Biochemist: The target is an RNA-binding S4 domain-containing protein from Alphaproteobacteria, with this sequence: MSREPKPQETELSASKARLDKWLWQARFFKSRGLAQALCRSGLLRVNGTSITKPDAHVGAGDILSFPYGRSVRVVQVIALPTRRGPPAEARLLYRDLTEQPEP

The starting binder is a nanobody, numbered sequentially along its chain: EVQLVESGGGVVQPGGSLRLSCAASGFTISGLNMYWYRQAAGIERELIAAISDKGNILYVDSVKGRFTISRDNSENTMYLQMNSLRAEDTGLYYCATTLSYGGRSYRLYWGQGTLVTVSS

Modelled complex:
């Protein structure tokens, strides 16, 4: 069955989540404070646009790029969760688009 | 066509300095984040420094205080000044950026790298 999350309430805030919360829920950062610091850093981009405000929002389909540990991650948001679940659940929230260079 | 070309690598003694350049062509860097990576033998490529389109900077701990990233948008070039070089800094240094295709496809683009060897 197609899972296009579209048209029931397309403009409602329920289709968006705070970026800092989502990053924490997806387990890219162990605290919301660290996720907020990234949002303020000017190094996070959503769909190619720099984000500097901690109250930025994302929805399914948005593409994020950001420094993460020893790499730059490029991920597509797949889902907006209601909780921060275990790592296996968190990996289902996004599709990793980062290419690894060949050694 | 899109291209990133690193230069400025070489052989240097511990404690020495090198300045790397990353020249971009086929696109303008002024609106983009730019990144330096390094790759030592047998290890995955690692991010070491980043600079945003607005000049915000991040360094990994192992290079903080020794390396300085900068950009010159008028020359379409990014730089990495490397001071107080150590043997563990030996590796292939790449510049990178994220570029979009068709509005929704974003990926990292890399140069071919420039070799830095720190040895006595």
């Amino acid at each position: 069955m197609s899972r296009e999350p579209k048209p029931q309430e397309t403009e409602l805030s329920a289709s968006k989540a705070r970026l800092d919360k989502w990053l924490w829920q997806a387990r890219f950062f162990k605290s919301r404070g660290l996720a907020q610091a990234l949002c303020r850093s000017g190094l996070l981009r959503v769909n190619g646009t720099s984000i500097t405000k901690p109250d930025a929002h994302v929805g399914a389909g948005d593409i994020l790029s950001f420094p993460y540990g020893r790499s730059v991650r490029v991920v597509q948001v797949i889902a907006l969760p209601t909780r921060r679940g275990p790592p296996a659940e968190a990996r289902l929230l996004y599709r990793d688009l980062t290419e690894q260079p060949e050694p | 066509e899109v291209q990133l070309v690193e230069s400025g690598g070489g052989v240097v003694q511990p404690g020495g300095s090198l300045r790397l350049s990353c020249a971009a062509s086929g696109f303008t860097i002024s609106g983009l984040n730019m990144y330096w990576y390094r790759q030592a033998a047998g290890i995955e490529r690692e991010l070491i420094a980043a600079i945003s389109d607005k000049g915000n900077i991040l360094y990994v701990d192992s290079v903080k205080g020794r390396f300085t990233i900068s950009r010159d948008n008028s020359e379409n070039t990014m730089y990495l000044q490397m001071n107080s070089l150590r043997a563990e800094d030996t590796g292939l240094y790449y510049c990178a950026t994220t570029l979009s295709y068709g509005g929704r496809s974003y990926r990292l683009y890399w140069g071919q790298g420039t070799l830095v060897t720190v040895s006595s």

Structural biologist: All the structures are predicted, and every verdict on binding is computed from their interfaces rather than measured.

Biochemist: Would the Asn33→Leu mutant bind less well than the starting design, our first template?

Structural biologist: Yes, it is predicted to bind less well. Asn33, in the binder's CDR1, hydrogen-bonds to the backbone of target Leu43 and to target Arg45, which it also packs against. Leucine is similar in size, but its side chain cannot form hydrogen bonds, which may be why the mutant has no reliable placement on the target.

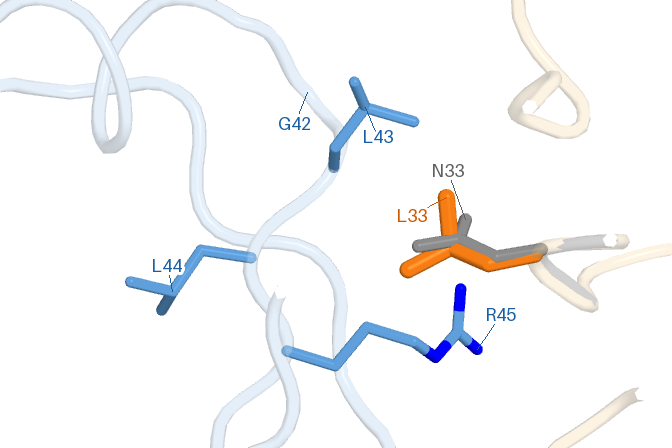
Asn33→Leu is overlaid on the template's pose, with the old side chain gray, the new one orange, and target Gly42, Leu43, Leu44 and Arg45 blue. In every panel, a dashed line is a polar contact in that particular model; some don't hold up in repeat predictions, and the text doesn't count them.

Biochemist: Would Ser105→Arg make the binder better?

Structural biologist: Probably not; it looks worse in the prediction. Ser105 in CDR3 only grazes target Ile63, and with arginine the binding mode becomes uncertain. There is little contact to lose, so the contacts don't explain this, though a long, charged side chain may suit the loop poorly.

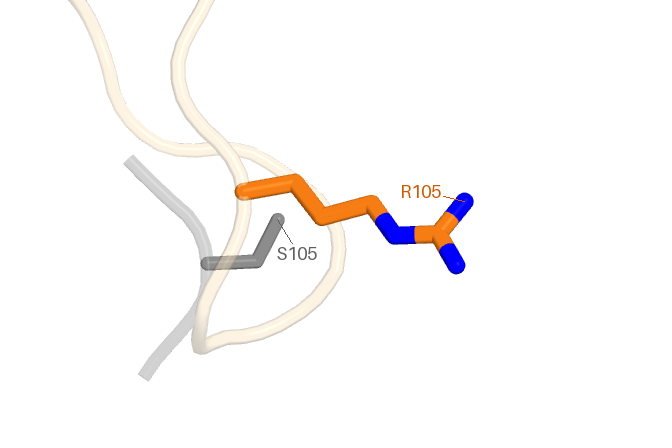
Ser105→Arg is shown with no target residue close enough to draw.

Biochemist: Does the nanobody bind better with Asn33→Trp?

Structural biologist: No, predicted binding is worse, and no convincing complex emerges. The bulky indole probably cannot reproduce the hydrogen bonds that asparagine's compact amide makes with target Leu43 and Arg45.

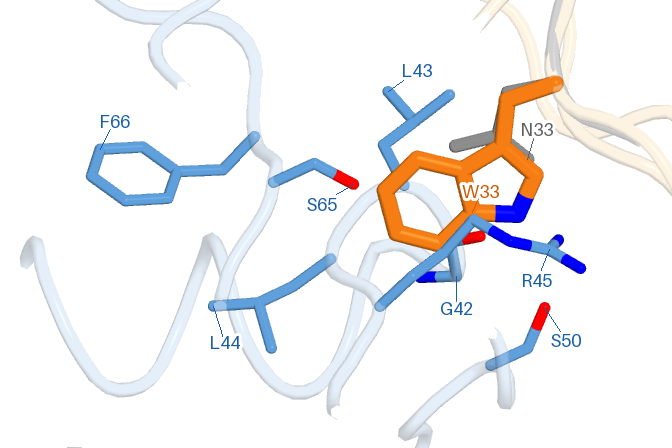
Asn33→Trp is laid onto the template's pose, among target residues including Leu43, Arg45, Ser65 and Phe66.

Biochemist: If Asn56→Val were made, would binding suffer?

Structural biologist: Yes, binding is expected to suffer. Asn56 in CDR2 rests against target Ser41, whereas the valine mutant cannot be placed with confidence. A branched, nonpolar side chain may be a poor neighbour for that small polar residue at the end of a helix.

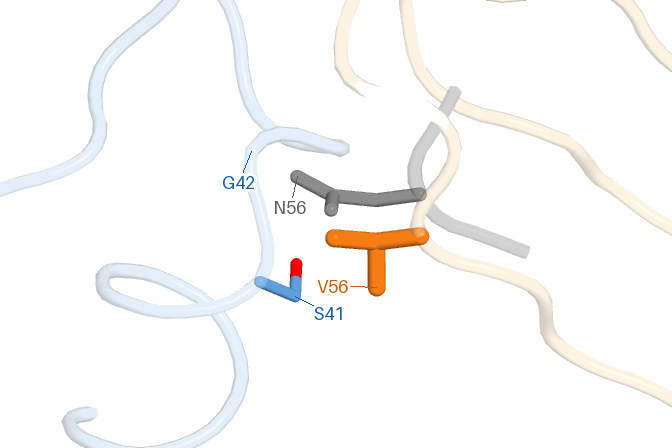
Asn56→Val appears beside target Ser41 and Gly42.

Biochemist: Hypothetically, would Lys54→Gly make binding worse or better?

Structural biologist: Worse, by prediction, and the mutant's position on the target is unclear. Lys54 in CDR2 has no consistent contact with the target, so the contacts offer no explanation. Glycine might loosen the loop carrying binder Asp53, which forms a salt bridge with target Arg45 and a hydrogen bond with target Ser50.

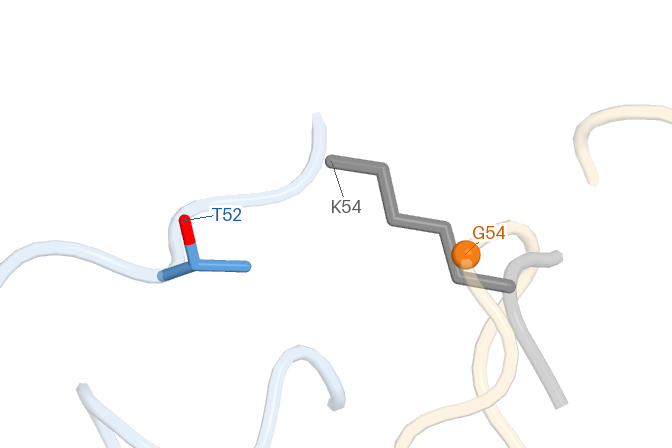
Lys54→Gly is shown with target Thr52.

Biochemist: Does Tyr35→Leu make the association less stable?

Structural biologist: Yes, the modelled association is less stable. Tyr35 in CDR1 packs against Val72 on a target strand, and the leucine mutant has no well-defined binding mode. Leucine is still hydrophobic, so I infer that the reach or flat face of the ring matters.

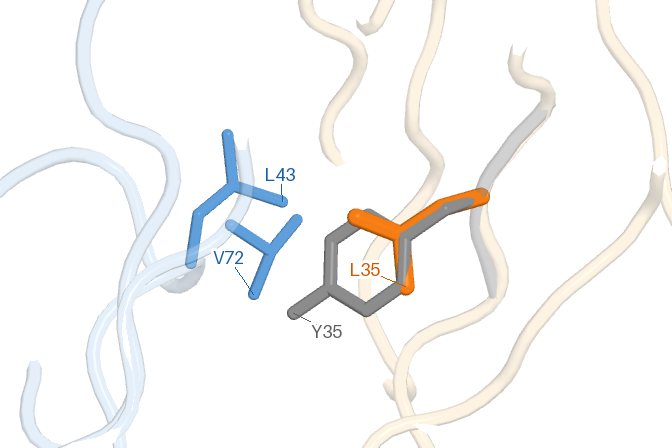
Tyr35→Leu is superimposed on the template's pose near target Leu43 and Val72.

Biochemist: Would the Asn56→Phe mutant bind less well than the template?

Structural biologist: Yes, weaker binding is predicted. Asparagine lies against target Ser41, but phenylalanine gives no trustworthy arrangement to inspect. As with valine, adding hydrophobic surface seems unsuited to this part of the target.

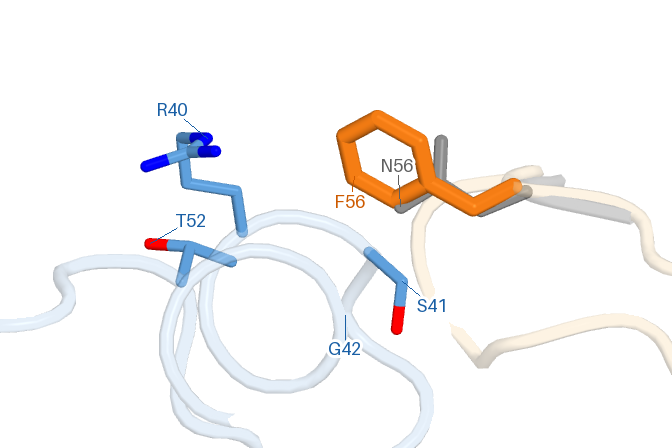
Asn56→Phe is drawn with target Arg40, Ser41, Gly42 and Thr52.

Biochemist: Would Thr98→Glu improve the binder?

Structural biologist: Probably not; it comes out worse. The binder's Thr98, in CDR3, lightly brushes Ser65 and Val74 on the target's strands. With glutamate the docking is uncertain, perhaps because a longer, charged side chain would have to shed water beside that valine.

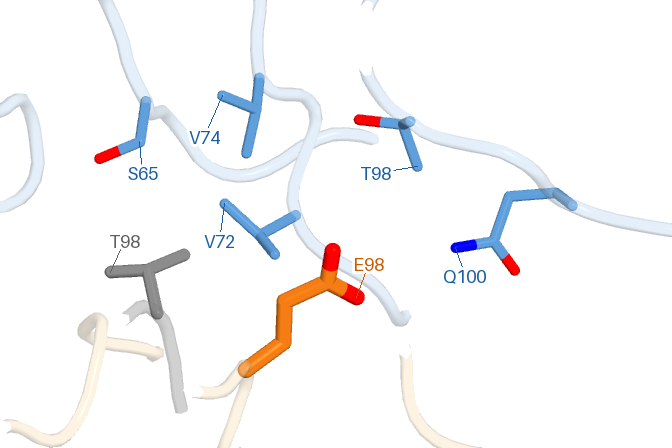
Binder Thr98→Glu is shown with the target's Ser65, Val72, Val74, Thr98 and Gln100.

Biochemist: Is binding better with Ser52→Ile?

Structural biologist: No, it is computed to be worse. Ser52 in CDR2 makes only glancing contact with target Gly42 and Leu43, and the mutant finds no dependable fit. There may be too little room for isoleucine against this target loop.

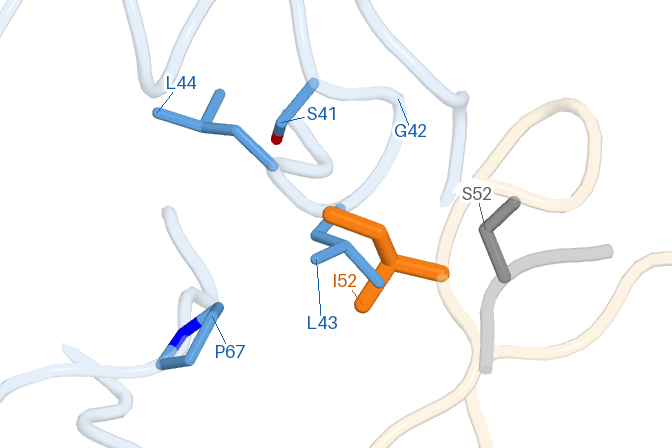
Ser52→Ile is overlaid on the template's pose near target Ser41, Gly42, Leu43, Leu44 and Pro67.

Biochemist: If Leu108→Lys were made, would binding suffer?

Structural biologist: Yes, predicted binding suffers. Leu108 in CDR3 makes a hydrophobic contact with target Val72, while the lysine mutant's orientation is unresolved. A charge is plausibly unwelcome beside a valine that binder Tyr35, Tyr37 and Leu47 also cover.

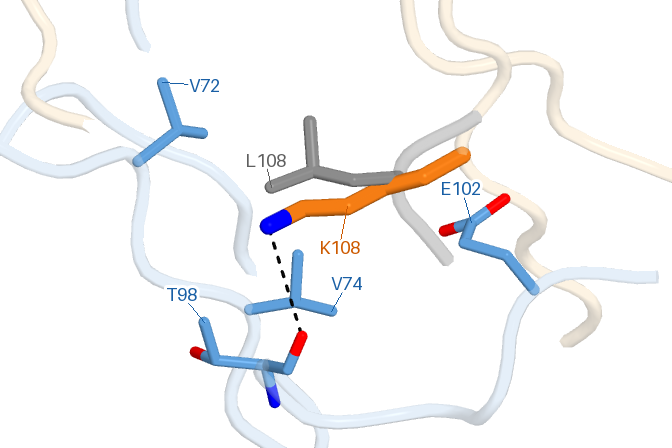
Leu108→Lys appears with target Val72, Val74, Thr98 and Glu102.

Biochemist: Would Asn33→Asp make this binder worse or better?

Structural biologist: Worse, according to the prediction, with no credible bound arrangement. Aspartate keeps asparagine's shape and might seem a natural partner for target Arg45. However, its side chain lacks a hydrogen-bond donor, which suggests that the amide's bond to the backbone of target Leu43 matters.

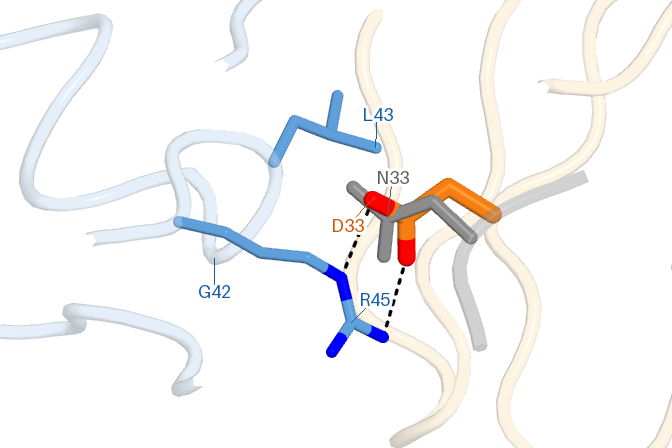
Asn33→Asp is shown beside target Gly42, Leu43 and Arg45.

Biochemist: Does Tyr106→Pro make the association less stable?

Structural biologist: No, it is predicted to become far more stable. Tyr106 in CDR3 hydrogen-bonds to the backbone of target Asn47 and packs against target Asn47, Gly48 and Ile63. Proline keeps only the contact with Ile63, so the contacts alone don't account for the gain. Its ring restricts the backbone and may hold CDR3 in a shape that suits the target. This mutant becomes the template.

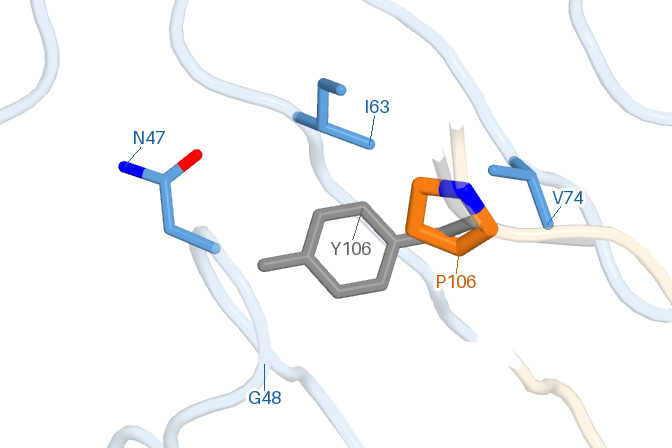
Tyr106→Pro is drawn with target Asn47, Gly48, Ile63 and Val74.

Biochemist: Would an Asn56→Thr mutant bind less well than this Pro106 template?

Structural biologist: Yes, far less well in the prediction. Here binder Asn56 sits against target Ser41 and Gly42, and threonine leaves the complex poorly defined. Threonine is polar, so polarity alone seems insufficient. Taken with valine and phenylalanine, it points to a need for asparagine's particular shape or backbone preferences.

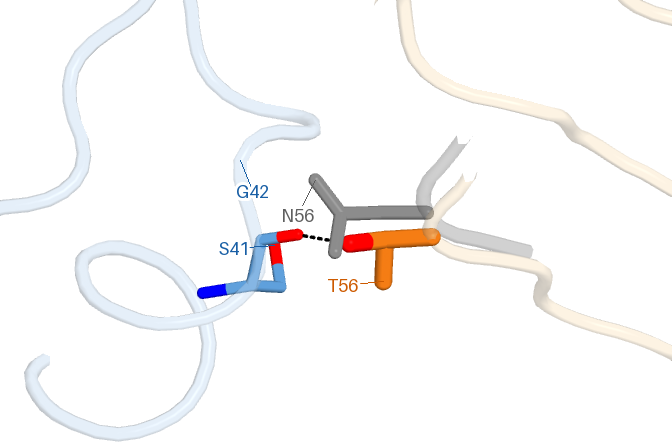
Asn56→Thr appears next to target Ser41 and Gly42.

Biochemist: Would Leu108→Ser make the binder better?

Structural biologist: Probably not; it looks far worse, and the mutant cannot be positioned reliably. In this template binder Leu108 only skims target Gln100, too little to explain so large a drop. Since lysine also fares badly, leucine's hydrophobic bulk may support CDR3 or shield the nearby target surface.

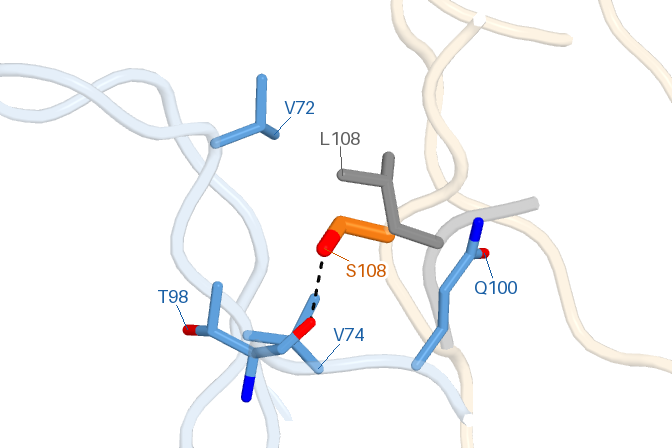
Leu108→Ser is shown with target Val72, Val74, Thr98 and Gln100.

Biochemist: Does the nanobody bind better with Asn33→Ile?

Structural biologist: No, modelled binding is worse. Isoleucine packs against target Leu43 and Arg45 but lacks asparagine's hydrogen bonds to them. The losses spread: binder Gly31 loses its backbone hydrogen bond to Arg45, and binder Asp53 loses its salt bridge to Arg45 and its hydrogen bond to target Ser50. A new hydrogen bond from binder Thr98 to Arg45 apparently doesn't compensate. I infer that Asn33 organizes the polar network around that arginine, which also fits the leucine, tryptophan and aspartate results.

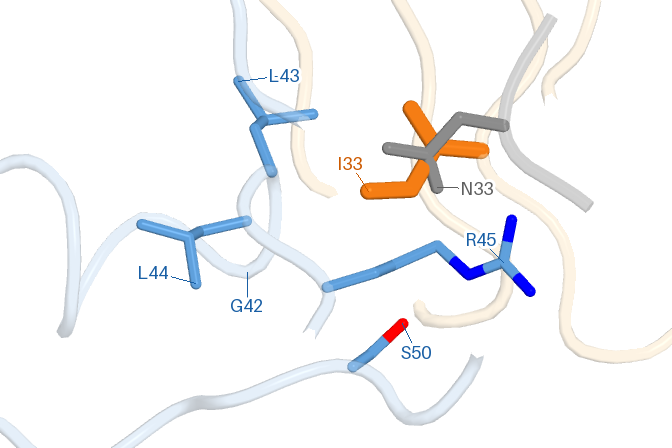
Asn33→Ile is drawn among target Gly42, Leu43, Leu44, Arg45 and Ser50.

Biochemist: If Thr98→Val were made in the binder, would binding suffer?

Structural biologist: No, predicted binding actually improves greatly. Threonine makes only marginal contact with target Ser65, Val72 and Val74, whereas valine packs against Val74. Exchanging a hydroxyl for a methyl keeps the branched shape and probably matches this hydrophobic strand surface better, consistent with the poor result for glutamate. The template now carries both Val98 and Pro106.

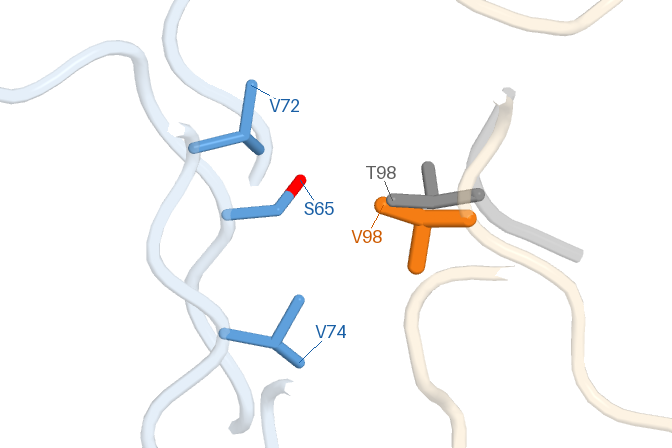
Binder Thr98→Val is shown with target Ser65, Val72 and Val74.

Biochemist: Hypothetically, would Leu58→Gln make binding worse or better?

Structural biologist: Neither; predicted binding is about the same. Leu58 in CDR2 lies against target Leu43 and Pro67. Glutamine keeps the Leu43 contact and loses the one with Pro67, while binder Ala50 gains packing against Leu43, which may offset the loss. The template keeps Leu58.

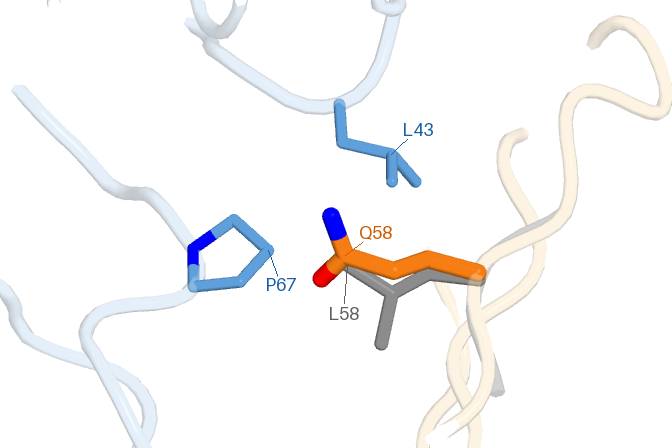
Leu58→Gln appears beside target Leu43 and Pro67.

Biochemist: Which design is best overall?

Structural biologist: The Thr98→Val/Tyr106→Pro mutant, which has a confidently modelled interface and is predicted to bind far better than the start. Its sequence is: EVQLVESGGGVVQPGGSLRLSCAASGFTISGLNMYWYRQAAGIERELIAAISDKGNILYVDSVKGRFTISRDNSENTMYLQMNSLRAEDTGLYYCATVLSYGGRSPRLYWGQGTLVTVSS

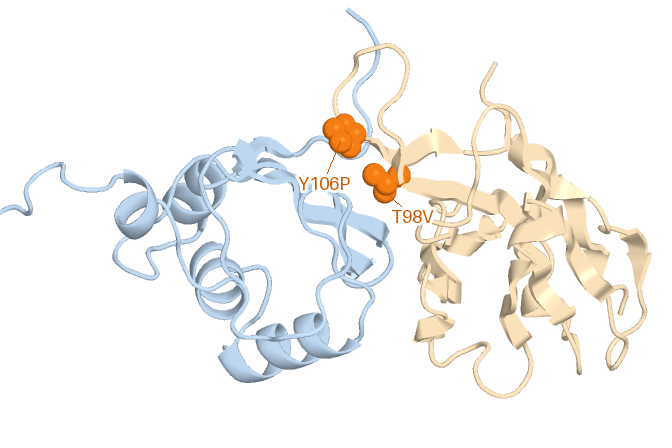
The whole final complex shows the target in pale blue and the binder in pale orange, with the Thr98→Val/Tyr106→Pro side chains as orange spheres.

Biochemist: So what does this target want from a binder?

Structural biologist: The predictions favor a precise polar network around target Arg45. The binder supplies it through the Gly31 backbone, an acidic Asp53 and the amide of Asn33, which also bonds to the backbone of target Leu43. Nearby, they favor asparagine at binder position 56, against target Ser41 and Gly42, and a small serine at 52.

Along the target's strands, they favor hydrophobic packing. Binder Tyr35, Tyr37, Leu47 and Leu108 gather around target Val72, while a compact Val98 meets target Val74 and a rigid Pro106 meets target Ile63. Hydrogen bonds border this patch, from binder Tyr37 to the Val72 backbone, and from the backbones of binder Leu47 and Leu108 to those of target Arg70 and Thr98, respectively. Binder Glu46 adds a salt bridge to Arg70, although no mutant tests the framework contacts, Gly31 or Asp53 directly.

In the binder, the predictions argue against replacing Asn33 or Asn56, even with something of similar size, and against glutamate at 98, arginine at 105, or lysine or serine at 108. They also disfavor isoleucine's bulk at 52, glycine at 54 and trading the ring at 35 for leucine. Position 58 is more forgiving, with leucine and glutamine expected to serve about equally.